# Reading antibody edits at a ferredoxin surface

How can one antibody cover a greasy patch while satisfying the polar groups beside it? This site on a bacterial 4Fe-4S ferredoxin-type domain-containing protein sets helical valines and isoleucines next to loops that offer backbone groups, amides and charges. Burying the former is generally favorable, whereas the latter need partners to replace the water they lose.

Every structure and binding outcome here comes from prediction, and none from measurement.

Target sequence: MAGKIIINTERCKGCGLCVVVCPKNTIVVSENSNSIGYFPAKANNNDCTGCGACAIICPEAIIEVLRDDSGNVEILIETREEGEQGVIKEKK

Starting antibody Fv: VH: QVQLVQSGAEVKKPGSSVKVSCKASGYTFRYSSIEWVRQAPGQGLEWMGIILAINGYTDYNQRFKGRVTITADESTSTAYMELSSLRSEDTAVYYCARGDKDYSSALGLWGQGTLVTVSS VL: DIVMTQTPLSLSVTPGQPASISCRSSQSLVNSNGFTMLHWYLQKPGQSPQLLIYEASNRASGVPDRFSGSGSGTDFTLKISRVEAEDVGVYYCMQNRGDSDTFGQGTKLEIK

Structure prediction before any mutation:
Amino acid sequence: MAGKIIINTERCKGCGLCVVVCPKNTIVVSENSNSIGYFPAKANNNDCTGCGACAIICPEAIIEVLRDDSGNVEILIETREEGEQGVIKEKK
Amino acid sequence: QVQLVQSGAEVKKPGSSVKVSCKASGYTFRYSSIEWVRQAPGQGLEWMGIILAINGYTDYNQRFKGRVTITADESTSTAYMELSSLRSEDTAVYYCARGDKDYSSALGLWGQGTLVTVSS
Amino acid sequence: DIVMTQTPLSLSVTPGQPASISCRSSQSLVNSNGFTMLHWYLQKPGQSPQLLIYEASNRASGVPDRFSGSGSGTDFTLKISRVEAEDVGVYYCMQNRGDSDTFGQGTKLEIK
């Protein structure tokens, strides 16, 4: 596993954009609703590459991506202001 | 019309570089991947690499030992593949293809191919 | 890399007869969410490849129902129930589960 994503499922509104852009099909829509009444996205990280597409496309900015430079995963922080992409951080 | 249109055929000398373009139209380039696949004469398909247009993430076939560079320009909806230090074995048709979101990122849309001939 | 092995590499079929092509992978192609990341392409003479089957068994849009795919794990089969002249070309299986995508060697189908 080269990457890991963390989805804040309680803030997810279930738009499904992250499911669509994932090149490895590692994200699916949950069968269980969250406390605000949506069916959130959930991830199985075993096939994640850490590419970051899901975090960038998320309109709620609730996905964090961990990817590291030596093959371990590092946390990515995304900013969605004015079309800017998030900040990628290396694992220390 | 949803399509990928590639740049024209090229003849190159050994040791030089080639850069093939792949212009997308009819769909939202930012949210899709572009993959590059080549086919030497009389041979099968060989995957070269992928780019995600949304953030420029790339991954490459290690067989090319860092000779391949894939880029994308969102403003023109165009992906590029550059192959350096060309050898005669690099003579092939080079295809770009889009990973299709409805098909588990299978390659559902292909460019017409670009013949690159490497000869002295 | 996940190695993809196709058999046969070439076959010649009388029109109207069935054809079967095998593809085997060196590792399971079922991802952690249960998707089978195995796809089939046809390259007709002089053309770009085209997607035929995705996720082992699903026909892409516009693909005739005489094409079917089956299998799971590491062993997959593409079948053509009644071969037609337009089916001539080279068939490739491909996986996109691994870090790199890989293709089988191709199976050339000819009409006899």

Numbering is sequential along each chain. Antibody residues are labelled heavy or light, and all others belong to the target. Each mutant is compared with the parent sequence, meaning the best design so far.

## Mutant 1

Heavy p.Ser105Thr with light p.Asn31Asp and p.Asn33Ala is predicted to be neutral. Heavy Thr105 rests against target Pro23, as serine did. Light Asp31 still hydrogen-bonds to Asn25, but loses the Lys24 backbone and sits near the like-charged Asp47. Light Ala33 gives up bonds to the Asn25 and Thr26 backbone. New heavy-chain contacts with Val19, Val21 and Cys22 may compensate. The parent sequence stays.

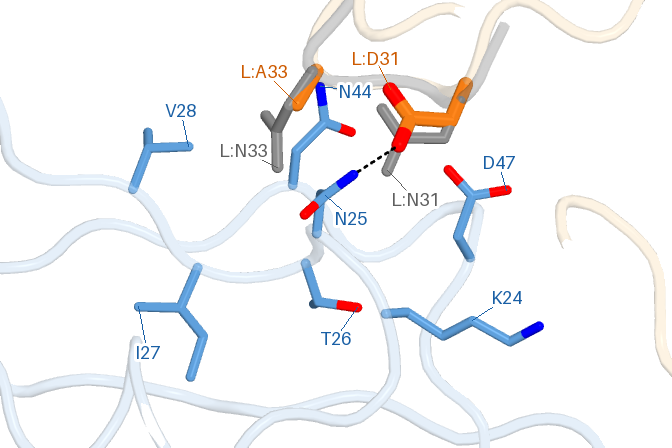
Light p.Asn33Ala and p.Asn31Asp near target Asn25, Thr26 and Asp47, with old side chains gray, new ones orange and target residues blue. Only one of the repeated predictions is pictured each time, with dashes for its possible hydrogen bonds; the text goes by what most predictions agree on, which may be fewer bonds.

## Mutant 2

Combining heavy p.Arg30Ser and p.Asn55Gln with light p.Asn96Met gives a poorer predicted binder. In the parent sequence, heavy Arg30 only grazes Ile56, heavy Asn55 bonds to the Cys51 backbone, and the backbone of light Asn96 bonds to Lys24. The longer glutamine might misplace its amide, but the mutant has no reliable pose to check.

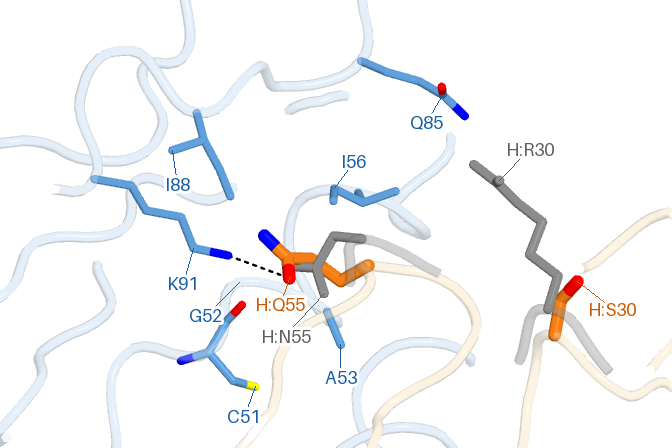
Heavy p.Asn55Gln and p.Arg30Ser beside target Cys51 and Ile56.

## Mutant 3

Heavy p.Lys101Tyr plus light p.Asn31Asp is predicted to diminish binding. Heavy Lys101 lay against Val20, and light Asn31 bonded to the Lys24 and Asn25 backbone. The new arrangement is uncertain, and since the same aspartate appeared in a neutral mutant, the old contacts do not settle the cause.

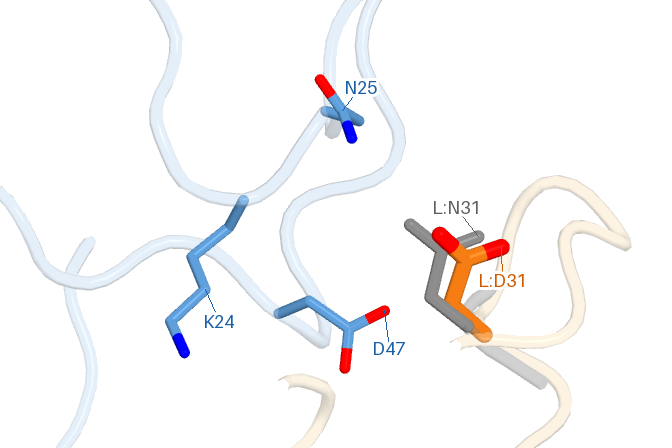
Light p.Asn31Asp with target Lys24, Asn25 and Asp47.

## Mutant 4

Together, heavy p.Ile54Glu, p.Lys101Asp and p.Ser105Phe are predicted to be strongly deleterious. Heavy Ile54 nestled among Ala53, Ile56 and Ile57, while the other two positions touched Val20 and Pro23. No dependable complex emerges, but placing carboxylates against nonpolar surface is plausibly costly.

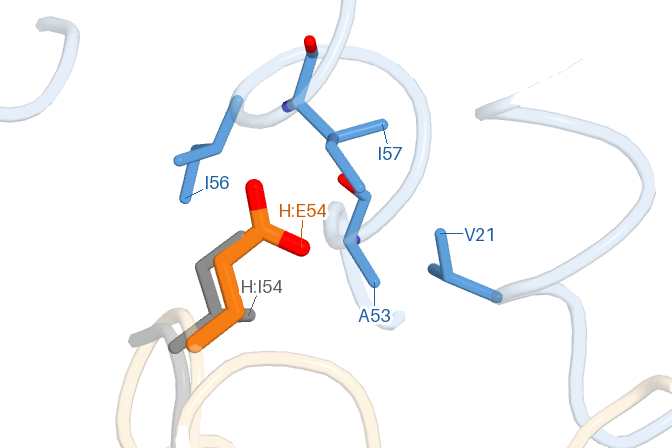
Heavy p.Ile54Glu, overlaid on the parent sequence's pose, near target Ala53, Ile56 and Ile57.

## Mutant 5

With heavy p.Ile54Asn and light p.Asn31Lys, the antibody is a far poorer predicted binder. One edit puts a polar amide at the position facing Ile56 and Ile57. The other replaces a compact partner for the Lys24 and Asn25 backbone with a long cation. Either could hurt, though the pose is unresolved.

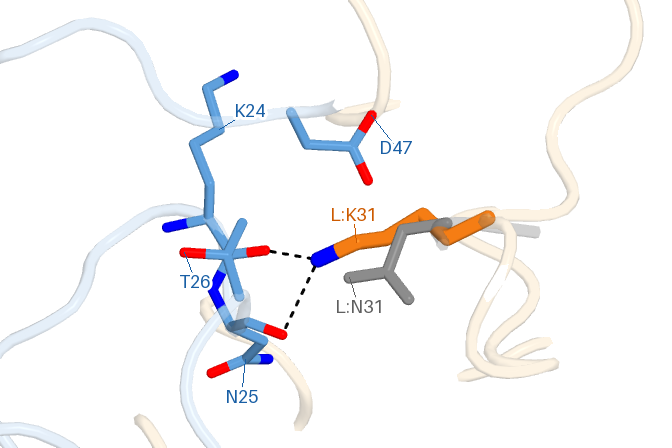
Light p.Asn31Lys beside target Lys24, Asn25 and Asp47.

## Mutant 6

Light p.Asn33Thr and p.Arg97His are predicted to be deleterious. Threonine may be too short to reach the Asn25 and Thr26 backbone as asparagine did, and mostly uncharged histidine is unlikely to preserve arginine's salt bridge with Asp47. Without a trustworthy pose, both remain inferences.

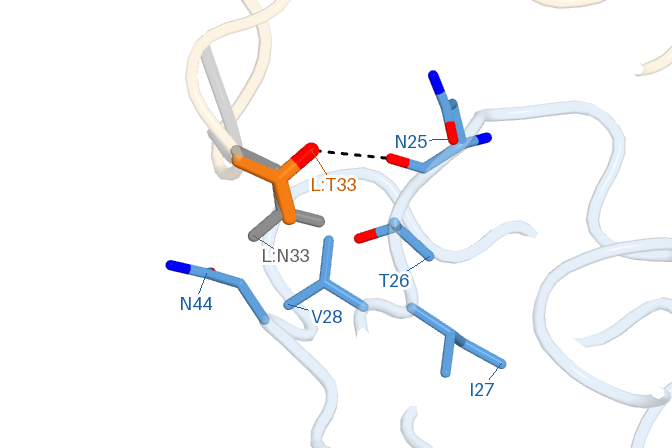
Light p.Asn33Thr near target Asn25, Thr26 and Val28.

## Mutant 7

The light edits p.Asn33Asp, p.Asn96Phe and p.Gly98Asn are predicted to diminish binding sharply. Light Asn96 and Gly98 held Lys24 through their backbones, so larger side chains might distort that loop. Aspartate also lacks the donor that light Asn33 could offer the target backbone. The modelled complex is too uncertain to separate these effects.

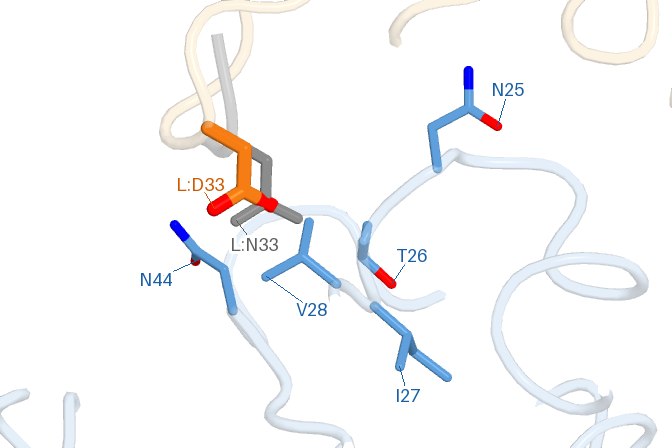
Light p.Asn33Asp with target Asn25, Thr26 and Asn44.

## Mutant 8

Heavy p.Ile54Val with p.Ser104Arg is predicted to boost binding. Valine keeps the hydrophobic contact with Ala53 and Ile56 but leaves Ile57. Where serine hydrogen-bonded to Asn25, heavy Arg104 bonds through its backbone and also lies against that residue. Heavy Ser105 gains a bond to Asn25 and the light Arg97 backbone one to Lys24, although light Met37 leaves Lys24. A closer fit around this target loop may explain the gain. Both edits enter the parent sequence.

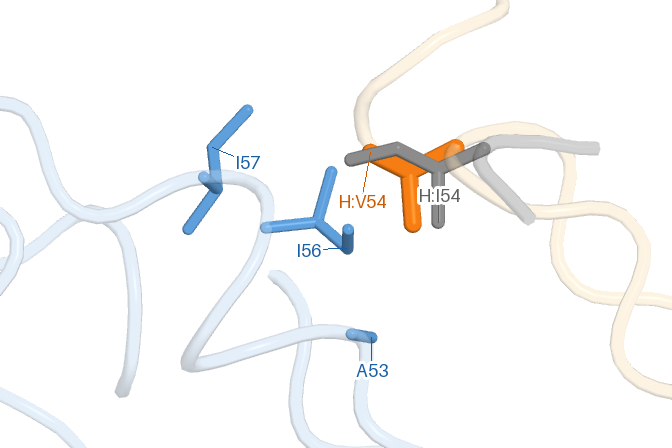
Heavy p.Ile54Val beside target Ala53, Ile56 and Ile57.

## Mutant 9

Pairing heavy p.Arg30Leu with p.Arg104Glu yields a poorer predicted binder. Heavy Arg30 had come to rest on Ile57, which leucine scarcely reaches. Heavy Glu104 bonds to Asn25 but lacks arginine's packing, and light Arg97 loses its bond to Lys24. A new salt bridge between light Asp101 and Lys24 apparently does not make up the difference.

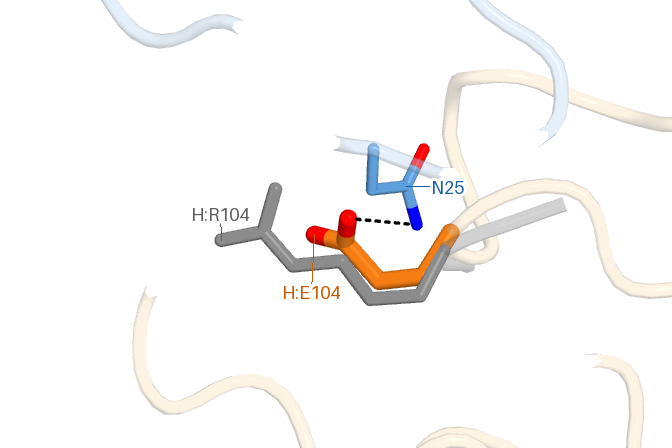
Heavy p.Arg104Glu next to target Asn25.

## Mutant 10

Heavy p.Asn55Phe with light p.Arg97Tyr and p.Gly98Lys is predicted to be highly deleterious. The edits remove the amide that bonded to the Cys51 backbone, the charge that paired with Asp47, and a flexible glycine whose backbone met Lys24. Any could matter, as the mutant cannot be placed reliably.

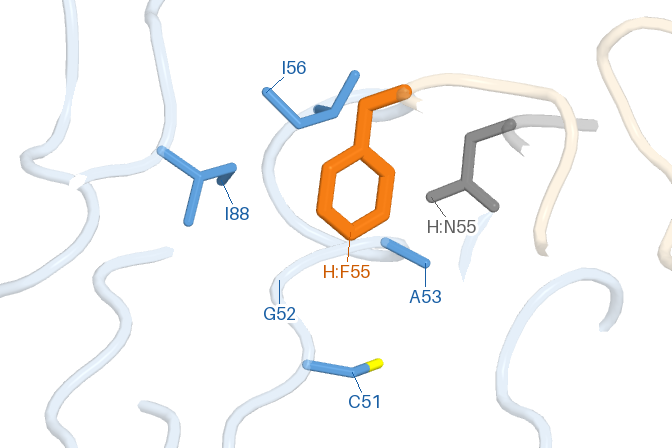
Heavy p.Asn55Phe near target Cys51, Gly52 and Ile56.

## Mutant 11

Introducing heavy p.Leu52Phe and light p.Asn96Trp makes a much poorer predicted binder. Heavy Leu52 fitted against Pro23 and Cys51, and the light Asn96 backbone engaged Lys24. Aromatic rings may crowd these positions, although no firm structure confirms it.

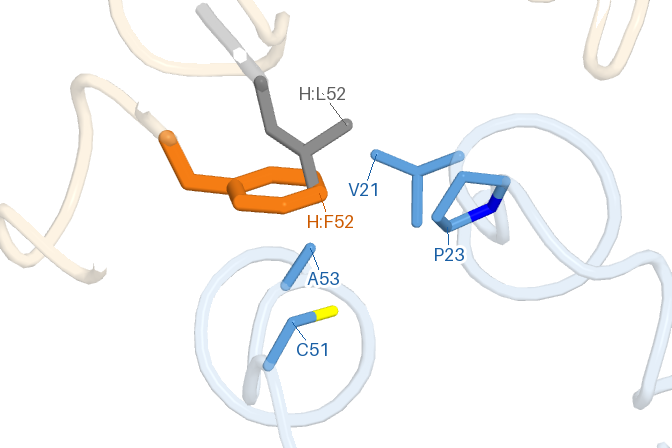
Heavy p.Leu52Phe with target Pro23 and Cys51.

## Mutant 12

Heavy p.Asn55Ile and p.Tyr57Arg are predicted to diminish binding. Isoleucine trades the bond to the Cys51 backbone for contact with Gly52 and Ile56. Arginine touches Cys51 as tyrosine did, but brings positive charge near target Arg67. Light Asn96 and Arg97 also lose their backbone bonds to Lys24. Lost bonds and repulsion probably outweigh the added packing.

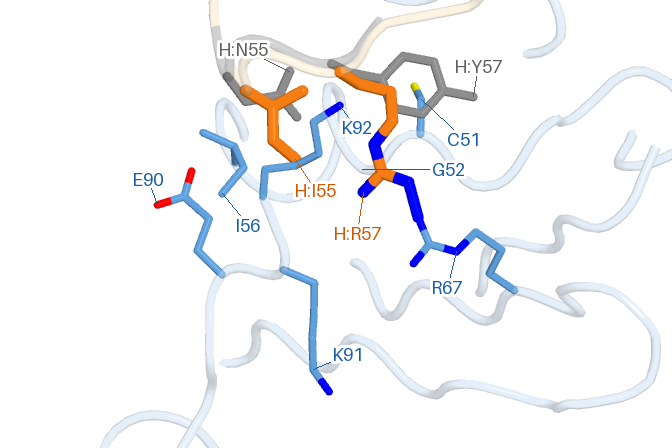
Heavy p.Asn55Ile and p.Tyr57Arg beside target Cys51, Ile56 and Arg67.

## Mutant 13

The combination of heavy p.Ile50Asp and p.Arg104Gln is predicted to be deleterious. Heavy Ile50 only brushed Pro23, and aspartate finds no lasting target partner, perhaps leaving a charge poorly solvated. Heavy Gln104 keeps the backbone bond to Asn25 without arginine's packing, and light Arg97 again releases Lys24.

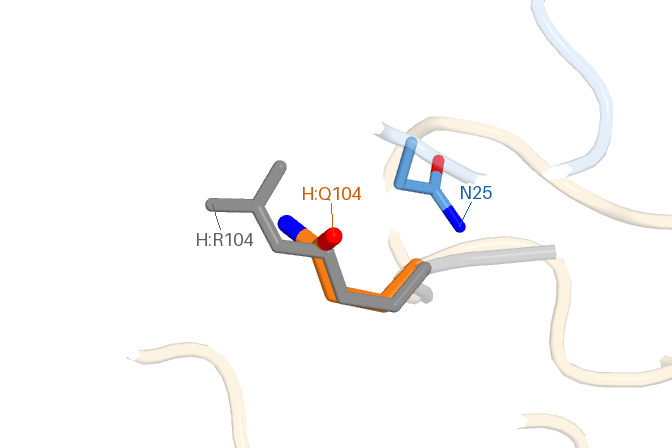
Heavy p.Arg104Gln next to target Asn25.

## Mutant 14

Heavy p.Tyr57Arg plus light p.Asp101Gly is predicted to diminish binding greatly. Arginine replaces the ring on Cys51 and may again be repelled by Arg67. Light Asp101 had no consistent target contact, so any effect there could be indirect, perhaps through loop shape. No convincing pose is available.

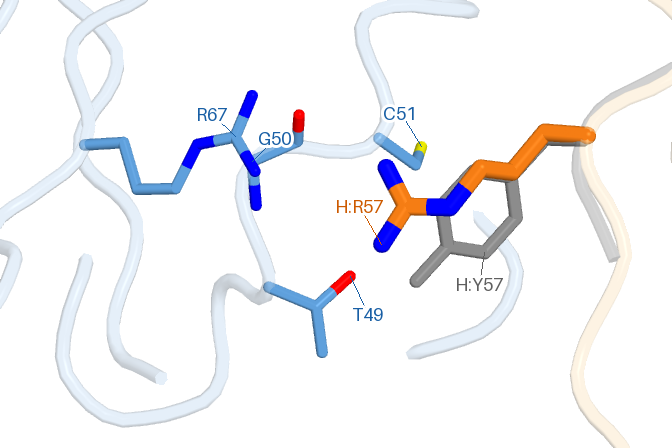
Heavy p.Tyr57Arg near target Cys51 and Arg67.

## Mutant 15

With heavy p.Lys101Tyr and p.Ser105Lys, the antibody is a better predicted binder. Tyrosine extends the contact on Val20 to Val19. Heavy Lys105 exchanges serine's bond to Asn25 for one to the Val20 backbone and lies along Pro23, while heavy Val54 reaches Ile57. Broader hydrophobic coverage may help, but the same tyrosine appeared in the poorer mutant 3, so context seems to matter. Both edits carry forward.

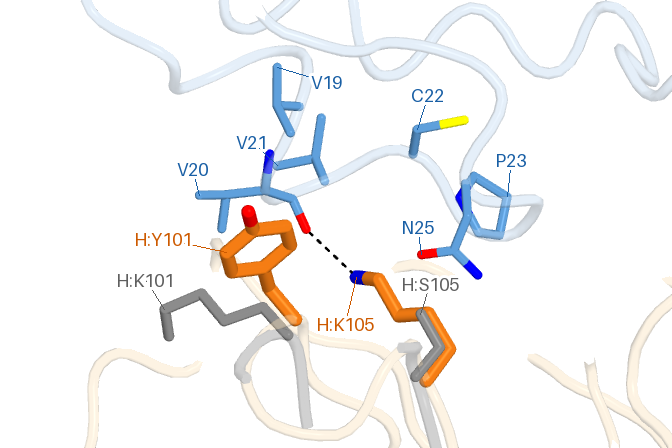
Heavy p.Ser105Lys and p.Lys101Tyr with target Val19, Val20 and Pro23.

## Mutant 16

Heavy p.Tyr31Ile and p.Lys105Tyr with light p.Ser32Gly are predicted to be beneficial. Heavy position 31 moves from Leu17 and Ile57 to Val20 and Val21. Heavy Tyr105 retains the bond to the Val20 backbone and covers Cys22 as well as Pro23. Light Gly32 sheds serine's side-chain contacts but keeps its backbone bonds to Asn44 and Asp47. Improved nonpolar packing is a plausible cause, though no edit is isolated. All three are kept.

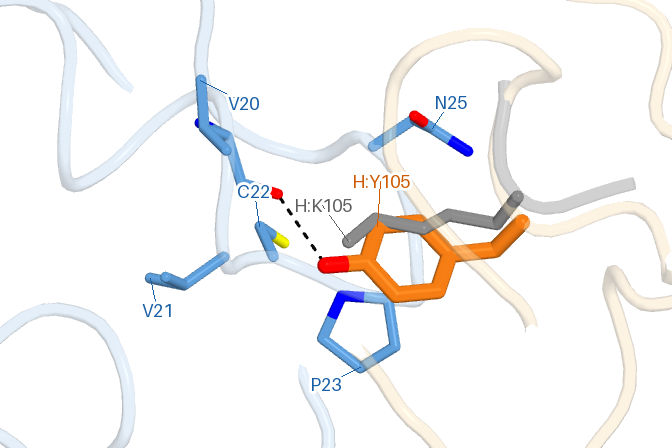
Heavy p.Lys105Tyr beside target Val20, Cys22 and Pro23.

## What this target wants

Mutant 16 is the best overall and a far better predicted binder than the start, with a moderately confident modelled interface. It carries heavy p.Tyr31Ile, p.Ile54Val, p.Lys101Tyr, p.Ser104Arg and p.Ser105Tyr, plus light p.Ser32Gly.

Final sequence: VH: QVQLVQSGAEVKKPGSSVKVSCKASGYTFRISSIEWVRQAPGQGLEWMGIILAVNGYTDYNQRFKGRVTITADESTSTAYMELSSLRSEDTAVYYCARGDYDYRYALGLWGQGTLVTVSS VL: DIVMTQTPLSLSVTPGQPASISCRSSQSLVNGNGFTMLHWYLQKPGQSPQLLIYEASNRASGVPDRFSGSGSGTDFTLKISRVEAEDVGVYYCMQNRGDSDTFGQGTKLEIK

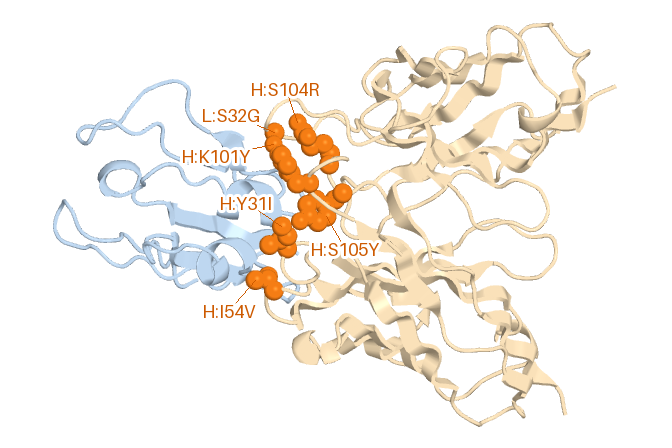
The final complex, with the target pale blue, the antibody pale orange and side chains that differ from the start as orange spheres.

Because edits came in groups, preferences at single positions remain inferences. On the heavy chain, the predictions favor aliphatic residues at 31, 52 and 54, tyrosines at 101 and 105 over the target's Val19 to Pro23 stretch, and Arg104 against target Asn25. Heavy Asn55 and Tyr57 supply an amide and a ring for target Cys51.

On the light chain, they favor Asn31 and Asn33 for the target's loop backbone, Phe35 over target Val28, and Arg97 opposite target Asp47. Light positions 32, 96 and 98 work through their backbones and appear suited to compact residues.

The predictions argue against polar residues at heavy 54, added bulk at heavy 52 or light 96 and 98, positive charge near target Arg67, and trading the hydrogen bond of heavy Asn55 for hydrophobic contact.